The target was a WXG100 family type VII secretion target from Serinicoccus.

Target sequence: MCDDGTGTHEMVPNPRKERLRTTLTHLAPDLEALRTAFDPAERAMSAGAWTGRPADRFGDGLSARARRLGRAAEQAREQLLEELAAEPEEVRRCETLGGAPFFPLSTPPLGSGG

Starting binder sequence: KSAISAISEVKEELKELLDEAKKLGGLSPQENKKLEAILRRLDEYLAFLKEEKAEAEKKKEKKK

Here is the predicted structure of the unmutated complex.
């Protein structure tokens, strides 16, 4: 339905790009926090707070899983950035049909992320 | 490879690790609440992105 008959095509901000930008803004701090989220648990294990064979096995698995979580978080941020960069800044109004523009979380972004 | 796939992997890894850390008491209650909130937000973003993809697929079928 890109037919207004007069040849004037109103360009509007791309709602998919806005949704991706909002998603990245809210997720980026969360993803960054995940990189060190289990450092306190790793330090507690290293200091001997948990001893015995079951605690030792969890401690080894903890470090490997924490690193894997950090890599997954970095990949997620990179994929969001790639999808955001691939979207045009503006699209024709007729191309915006069917999308919900509002982010489901109520907290507005601060606008400091990339 | 996709943002949906990458975020899903983060959610699964976080959930497993958080469940194990809770059993051993390696995180404070405040840290547990923060990570559970992140898990909830990951689910919200996944549902949002998956819904958008499904709507795009419906549009293609409807046009034909």
């Amino acid at each position: 339905m890109c037919d207004d008959g007069t040849g004037t095509h109103e360009m509007v901000p791309n709602p998919r790009k806005e949704r991706l930008r909002t998603t990245l803004t809210h997720l980026a701090p969360d993803l960054e926090a995940l990189r060190t989220a289990f450092d306190p648990a790793e330090r507690a294990m290293s200091a001997g707070a948990w001893t015995g064979r079951p605690a030792d096995r969890f401690g080894d698995g903890l470090s490997a899983r924490a690193r894997r979580l950090g890599r997954a978080a970095e990949q997620a941020r990179e994929q969001l950035l790639e999808e955001l960069a691939a979207e045009p800044e503006e699209v024709r109004r007729c191309e915006t049909l069917g999308g919900a523009p509002f982010f489901p979380l109520s907290t507005p972004p601060l606008g400091s992320g990339g | 490879k996709s943002a949906i796939s990458a975020i899903s992997e983060v959610k699964e890894e976080l959930k497993e690790l958080l469940d194990e850390a809770k059993k051993l008491g390696g995180l404070s209650p405040q840290e547990n609440k923060k990570l559970e909130a992140i898990l909830r937000r990951l689910d919200e973003y996944l549902a949002f992105l998956k819904e958008e993809k499904a709507e795009a697929e419906k549009k293609k079928e409807k046009k034909k």

All structures and outcomes described here were computed, so every comparison reflects a predicted interface and none a measured affinity.

## Candidate 1: positions 3 and 17

The first substitutions were A3→S/L17→M. In the binder's first helix, A3 lay against target Q79 and L80, with a backbone hydrogen bond to E83, while L17 rested on target F38 and R65. The modelled interface improved, and this candidate became the template. Serine added a hydrogen bond to target E83, and the longer, flexible methionine extended its packing to target A66 and L69. Either could have supplied the gain.

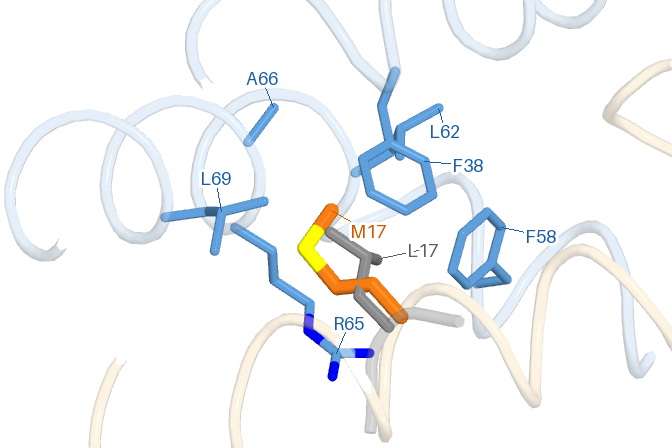
L17→M near target F38, R65, A66 and L69, with the old side chain gray, the new one orange and target residues blue. Throughout, dashed lines are the polar contacts of just the one model drawn; the text follows the consensus of the predictions, so the two can differ.

## Candidate 2: positions 35, 38, 41 and 48

L35→F/I38→V/R41→L/F48→L altered the second helix. On the target, L35 had contacted A37 and F38, I38 had covered D30 and L34, R41 had formed a salt bridge with D30, and F48 had met R19. The modelled interface deteriorated sharply. F35 kept its partners and L48 moved to target F102, but V38 and L41 only grazed the target. Losing both packing and charge pairing around target D30 was a plausible cause.

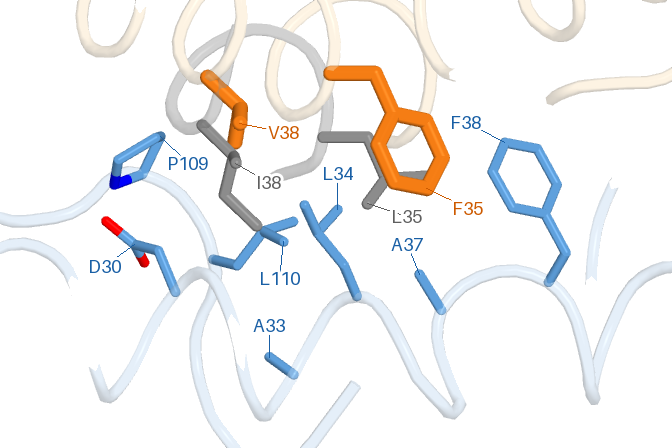
L35→F and I38→V beside target D30, L34, A37 and F38.

## Candidate 3: positions 20 and 59

In E20→V/K59→E, the first-helix glutamate had lain on target F58, whereas the second-helix lysine had no stable partner. The modelled interface was essentially unchanged, and the template stayed. Valine preserved the F58 contact, and E59 formed a salt bridge with target R16 that brought no evident net benefit.

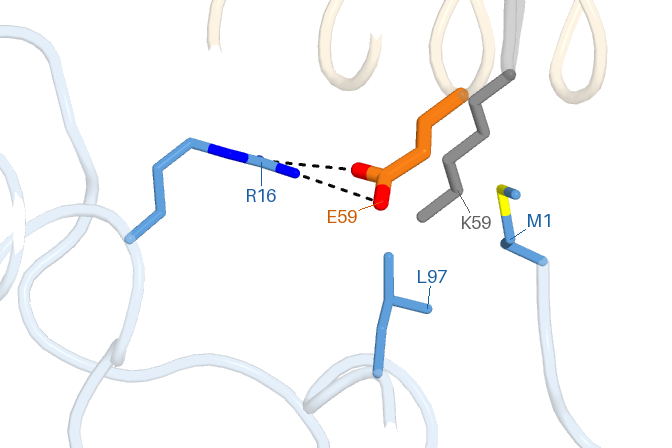
K59→E near target R16 and L97, with the old binder superposed on the new pose.

## Candidate 4: positions 3, 16, 18 and 38

Next came S3→T/E16→N/L18→E/I38→L. S3 had engaged target Q79, L80 and E83, E16 had paired with target R65, L18 had brushed target F38, and I38 had covered target D30 and L34. Together these made the modelled interface deteriorate. Threonine still hydrogen-bonded to E83, but N16 lost the salt bridge and L38 lost L34. E18 also placed a charge near the aromatic F38, leaving several possible explanations.

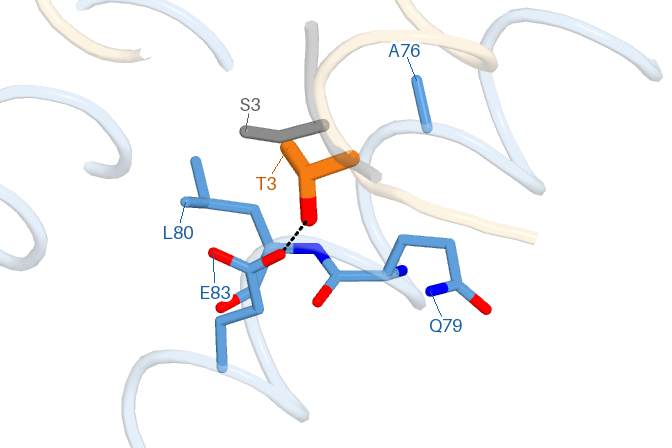
S3→T beside target Q79, L80 and E83.

## Candidate 5: positions 27 and 38

L27→P/I38→V replaced a loop leucine that rested on target F38 and the isoleucine over target D30 and L34. The modelled interface held steady, and neither substitution was retained. Proline made only a glancing contact with target A41, while valine kept both partners. The loop contact thus seemed dispensable, and V38 alone was unlikely to explain candidate 2.

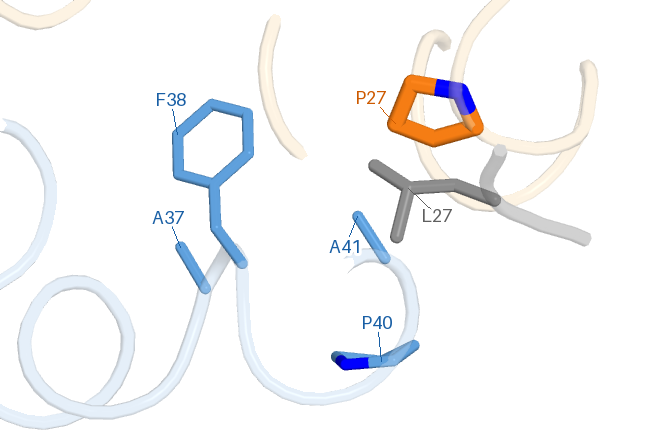
L27→P near target F38, P40 and A41.

## Candidate 6: positions 13 and 31

Before E13→H/E31→D, E13 had formed salt bridges with target R65 and R68 and lain against L69, while E31, early in the second helix, met target P40. No appreciable change in the modelled interface followed, so the template stood. Both new residues barely reached the target, and binder E16 also lost its bridge to R65. These ion pairs may have contributed little because they competed with water.

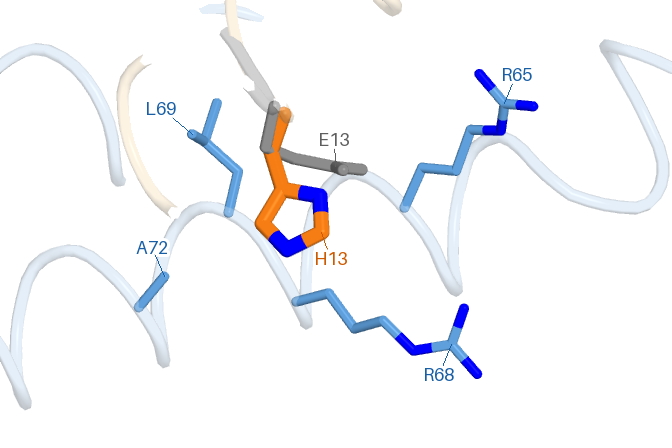
E13→H near target R65, R68, L69 and A72.

## Candidate 7: positions 1, 14, 31 and 63

K1→L/L14→M/E31→L/K63→L involved both termini and both helices. The K1 backbone had hydrogen-bonded to target Q79, L14 had nestled among target L34, F38 and L69, E31 had touched target P40, and K63 had no steady partner. The modelled interface deteriorated greatly, and the binder adopted a different pose. M14 now met target L62 and R65, and L31 met target M45. Disturbing the hydrophobic seat of L14 may have prompted the move, although the new leucines could also have favored another arrangement.

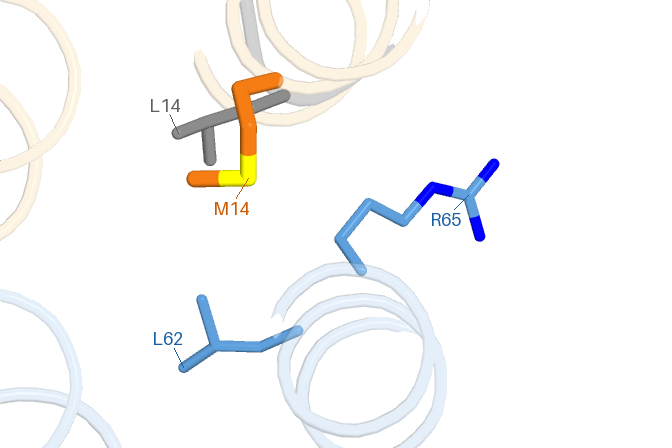
L14→M near target L62 and R65, with the old binder superposed on the new pose.

## Candidate 8: positions 16 and 41

E16→Q/R41→I removed a charge from each helix, E16 having paired with target R65 and R41 with target D30. The result was a deterioration of the modelled interface. Glutamine retained a hydrogen bond to R65, whereas isoleucine scarcely touched target L27 and D30. As in candidate 2, a hydrophobic residue facing the aspartate seemed a poor exchange for arginine, though it was not tested alone.

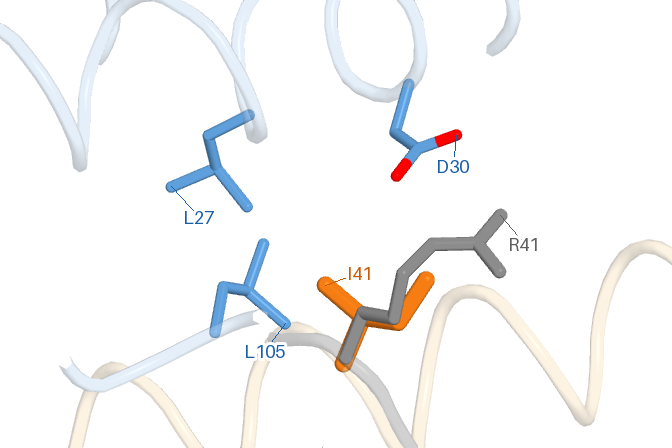
R41→I near target L27, D30 and L105.

## Candidate 9: positions 6 and 42

A6→E/L42→P replaced an alanine resting on target A76 and a second-helix leucine lightly touching target L27 and L31. The modelled interface deteriorated severely. No reliable pose emerged, so new contacts could not be assigned. Proline lacks the amide hydrogen needed within a helix and may have distorted the binder, although an effect of E6 could not be excluded.

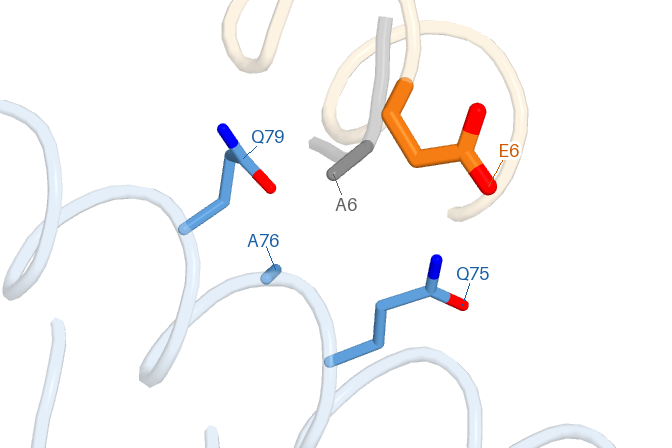
A6→E near target Q75, A76 and Q79, with the candidate superposed on the template's pose.

## Candidate 10: positions 17, 35, 41 and 56

This candidate carried M17→Y/L35→K/R41→Q/A56→Q. M17 had spanned target F38, R65, A66 and L69, L35 had covered target A37 and F38, R41 had paired with target D30, and A56 had no regular contact. Relative to the template, the modelled interface deteriorated. Q56 reached target R16, but Q41 lost the salt bridge, and Y17, K35 and the unchanged L14 all lost target F38. Uncovering that hydrophobic ring probably contributed.

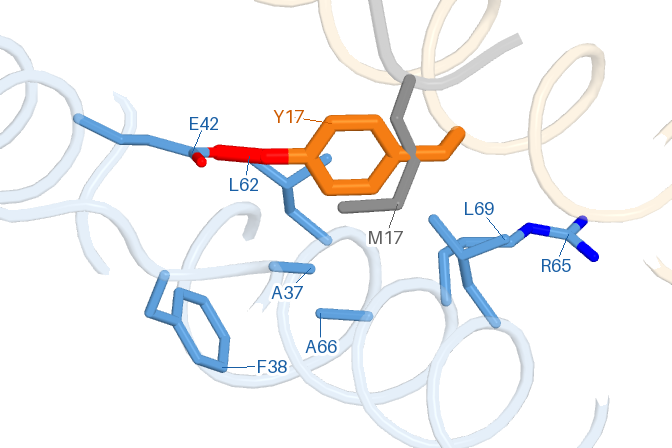
M17→Y among target F38, L62, R65, A66 and L69.

## Candidate 11: positions 17 and 34

M17→I/K34→I exchanged the same methionine, together with a second-helix lysine that skimmed target A33. The modelled interface deteriorated here too. I17 kept target F38, R65 and L69 but missed A66, binder L14 slipped off F38, and I34 found no stable partner. An unbranched side chain appeared to fit position 17 best, although the substitutions were not separated.

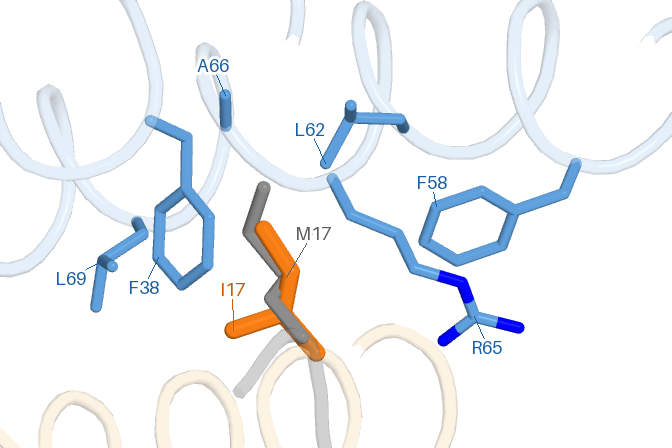
M17→I among target F38, R65, A66 and L69.

## Candidate 12: positions 1, 31, 42 and 63

The substitutions were K1→Y/E31→Q/L42→R/K63→M. K1 had bonded to target Q79 through its backbone, E31 had met target P40, L42 had lain just within reach of target L27 and L31, and K63 had no lasting contact. A large deterioration of the modelled interface ensued, with no trustworthy pose. Arginine may have been ill suited to the target leucines, but positions 1, 31 and 63 had also changed in candidate 7, so the cause remained uncertain.

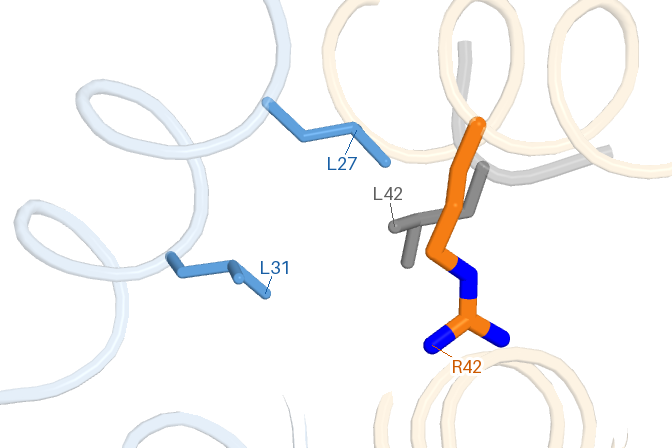
L42→R near target L27 and L31, with the candidate superposed on the template's pose.

## Candidate 13: positions 6 and 38

A6→K/I38→R put basic residues where alanine had touched target A76 and isoleucine had covered target D30 and L34. The modelled interface improved, making this the new template. K6 stretched across target Q75, A76 and Q79. R38 gave up L34 but lay against target D30 and A33 and formed a salt bridge with D30. The longer reach of lysine, the added charge pairing, or both could have been responsible.

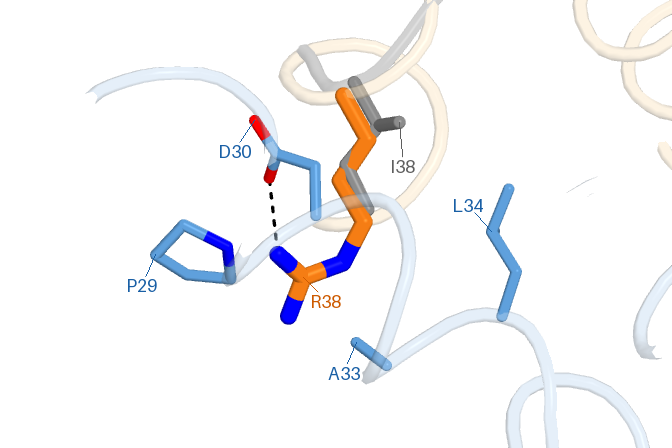
I38→R beside target D30, A33 and L34.

## Candidate 14: positions 16 and 52

E16→I/E52→L replaced the glutamate paired with target R65 and another, late in the second helix, that lay on target R16 and R19 and formed a salt bridge with R16. The modelled interface remained comparable, and the template was kept. I16 hardly touched R65, while L52 contacted target R16, R19 and L20 and hydrogen-bonded to R16 through its backbone. New packing may have offset the lost bridges. Losing E16 now seemed a less likely explanation for candidates 4 and 8.

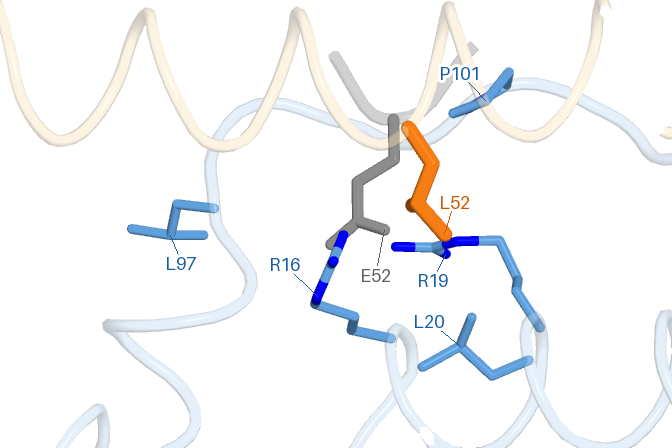
E52→L beside target R16, R19 and L20.

## Candidate 15: positions 24 and 52

In L24→H/E52→D, the leucine late in the first helix had rested on target P54, A55 and F58, and the glutamate on target R16 and R19. This left the modelled interface about level, and neither was adopted. Histidine lay against target W50 and F58, and aspartate formed salt bridges with both arginines. Each apparently offered an equivalent way to meet its site.

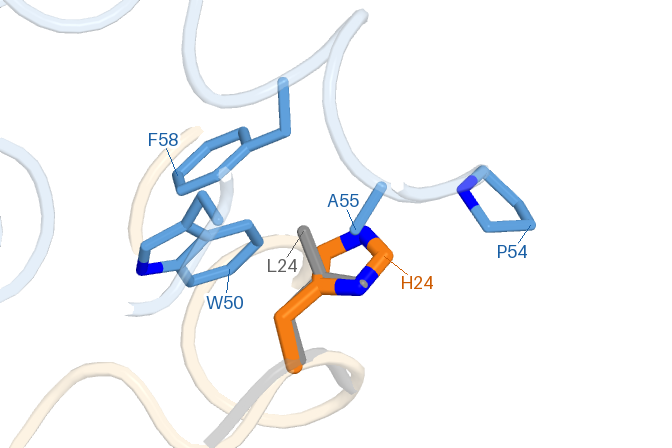
L24→H near target W50, P54, A55 and F58.

## Candidate 16: positions 45 and 48

Y45→Q/F48→V removed two aromatic residues from the second helix. Y45 had contacted target T22, T23, H26, L27 and P104. F48 had contacted target R19, T22 and F102 to P104, with a backbone hydrogen bond to R19. The modelled interface showed no real change, so the template remained. Q45 kept T23, H26 and L27 and hydrogen-bonded to T23, while V48 kept only R19. The rings' extensive contacts evidently mattered less than their size suggested.

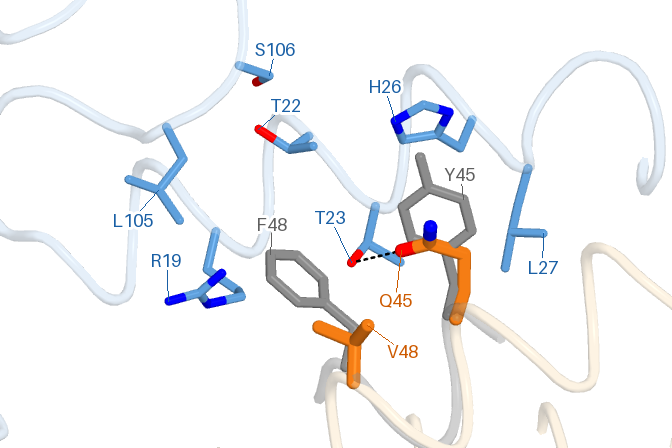
Y45→Q and F48→V near target R19, T23, H26 and L27.

## Candidate 17: positions 6, 45, 48 and 56

K6→R/Y45→N/F48→R/A56→I changed the same aromatic pair, the lysine lying across target Q75, A76 and Q79, and an alanine without a steady partner. With these the modelled interface improved, and all were carried forward. R6 kept A76 and Q79, N45 retained only target L27, and R48 merely brushed target T23. I56 reached target R16 and E87, while binder L42 gained target D30 and L31, and binder L49 gained target L80. The second helix may have seated better with smaller or more flexible residues in place of the rings, but no substitution could be credited individually.

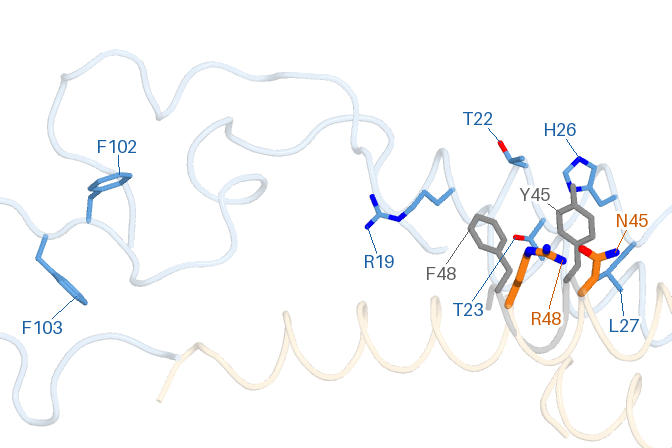
Y45→N and F48→R near target R19, T23, H26 and L27.

## The final design and the target's preferences

Candidate 17 was the best design overall. Its modelled interface was confidently predicted and greatly improved over the start.

Final binder sequence: KSSISRISEVKEELKEMLDEAKKLGGLSPQENKKLEARLRRLDENLARLKEEKAEIEKKKEKKK

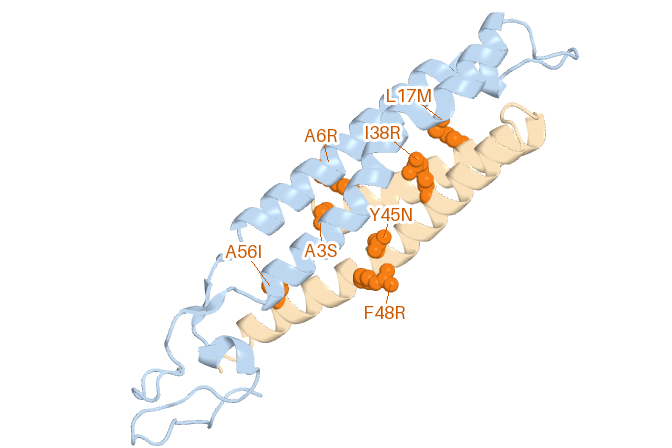
The final complex, with the target pale blue, the binder pale orange and side chains differing from the start shown as orange spheres.

The predictions favored a hydrophobic center, with binder L14, M17 and L35 gathered around target F38 and binder L42 against target L31. They also favored arginines at binder positions 38 and 41, both paired with target D30. Along the first helix, the preferred design had serine at position 3 to bond with target E83 and a long basic residue at position 6 over target A76 and Q79. On the second, isoleucine at position 56 reached target R16 and E87. Binder positions 13, 20, 24, 27 and 52 tolerated change, and positions 45 and 48 needed no aromatic ring.

The predictions disfavored candidates that replaced binder R41 with an uncharged residue, put tyrosine or isoleucine at position 17, altered L14 or L35, or introduced proline or arginine at position 42. Because substitutions always came in groups, these preferences remained inferences about individual residues.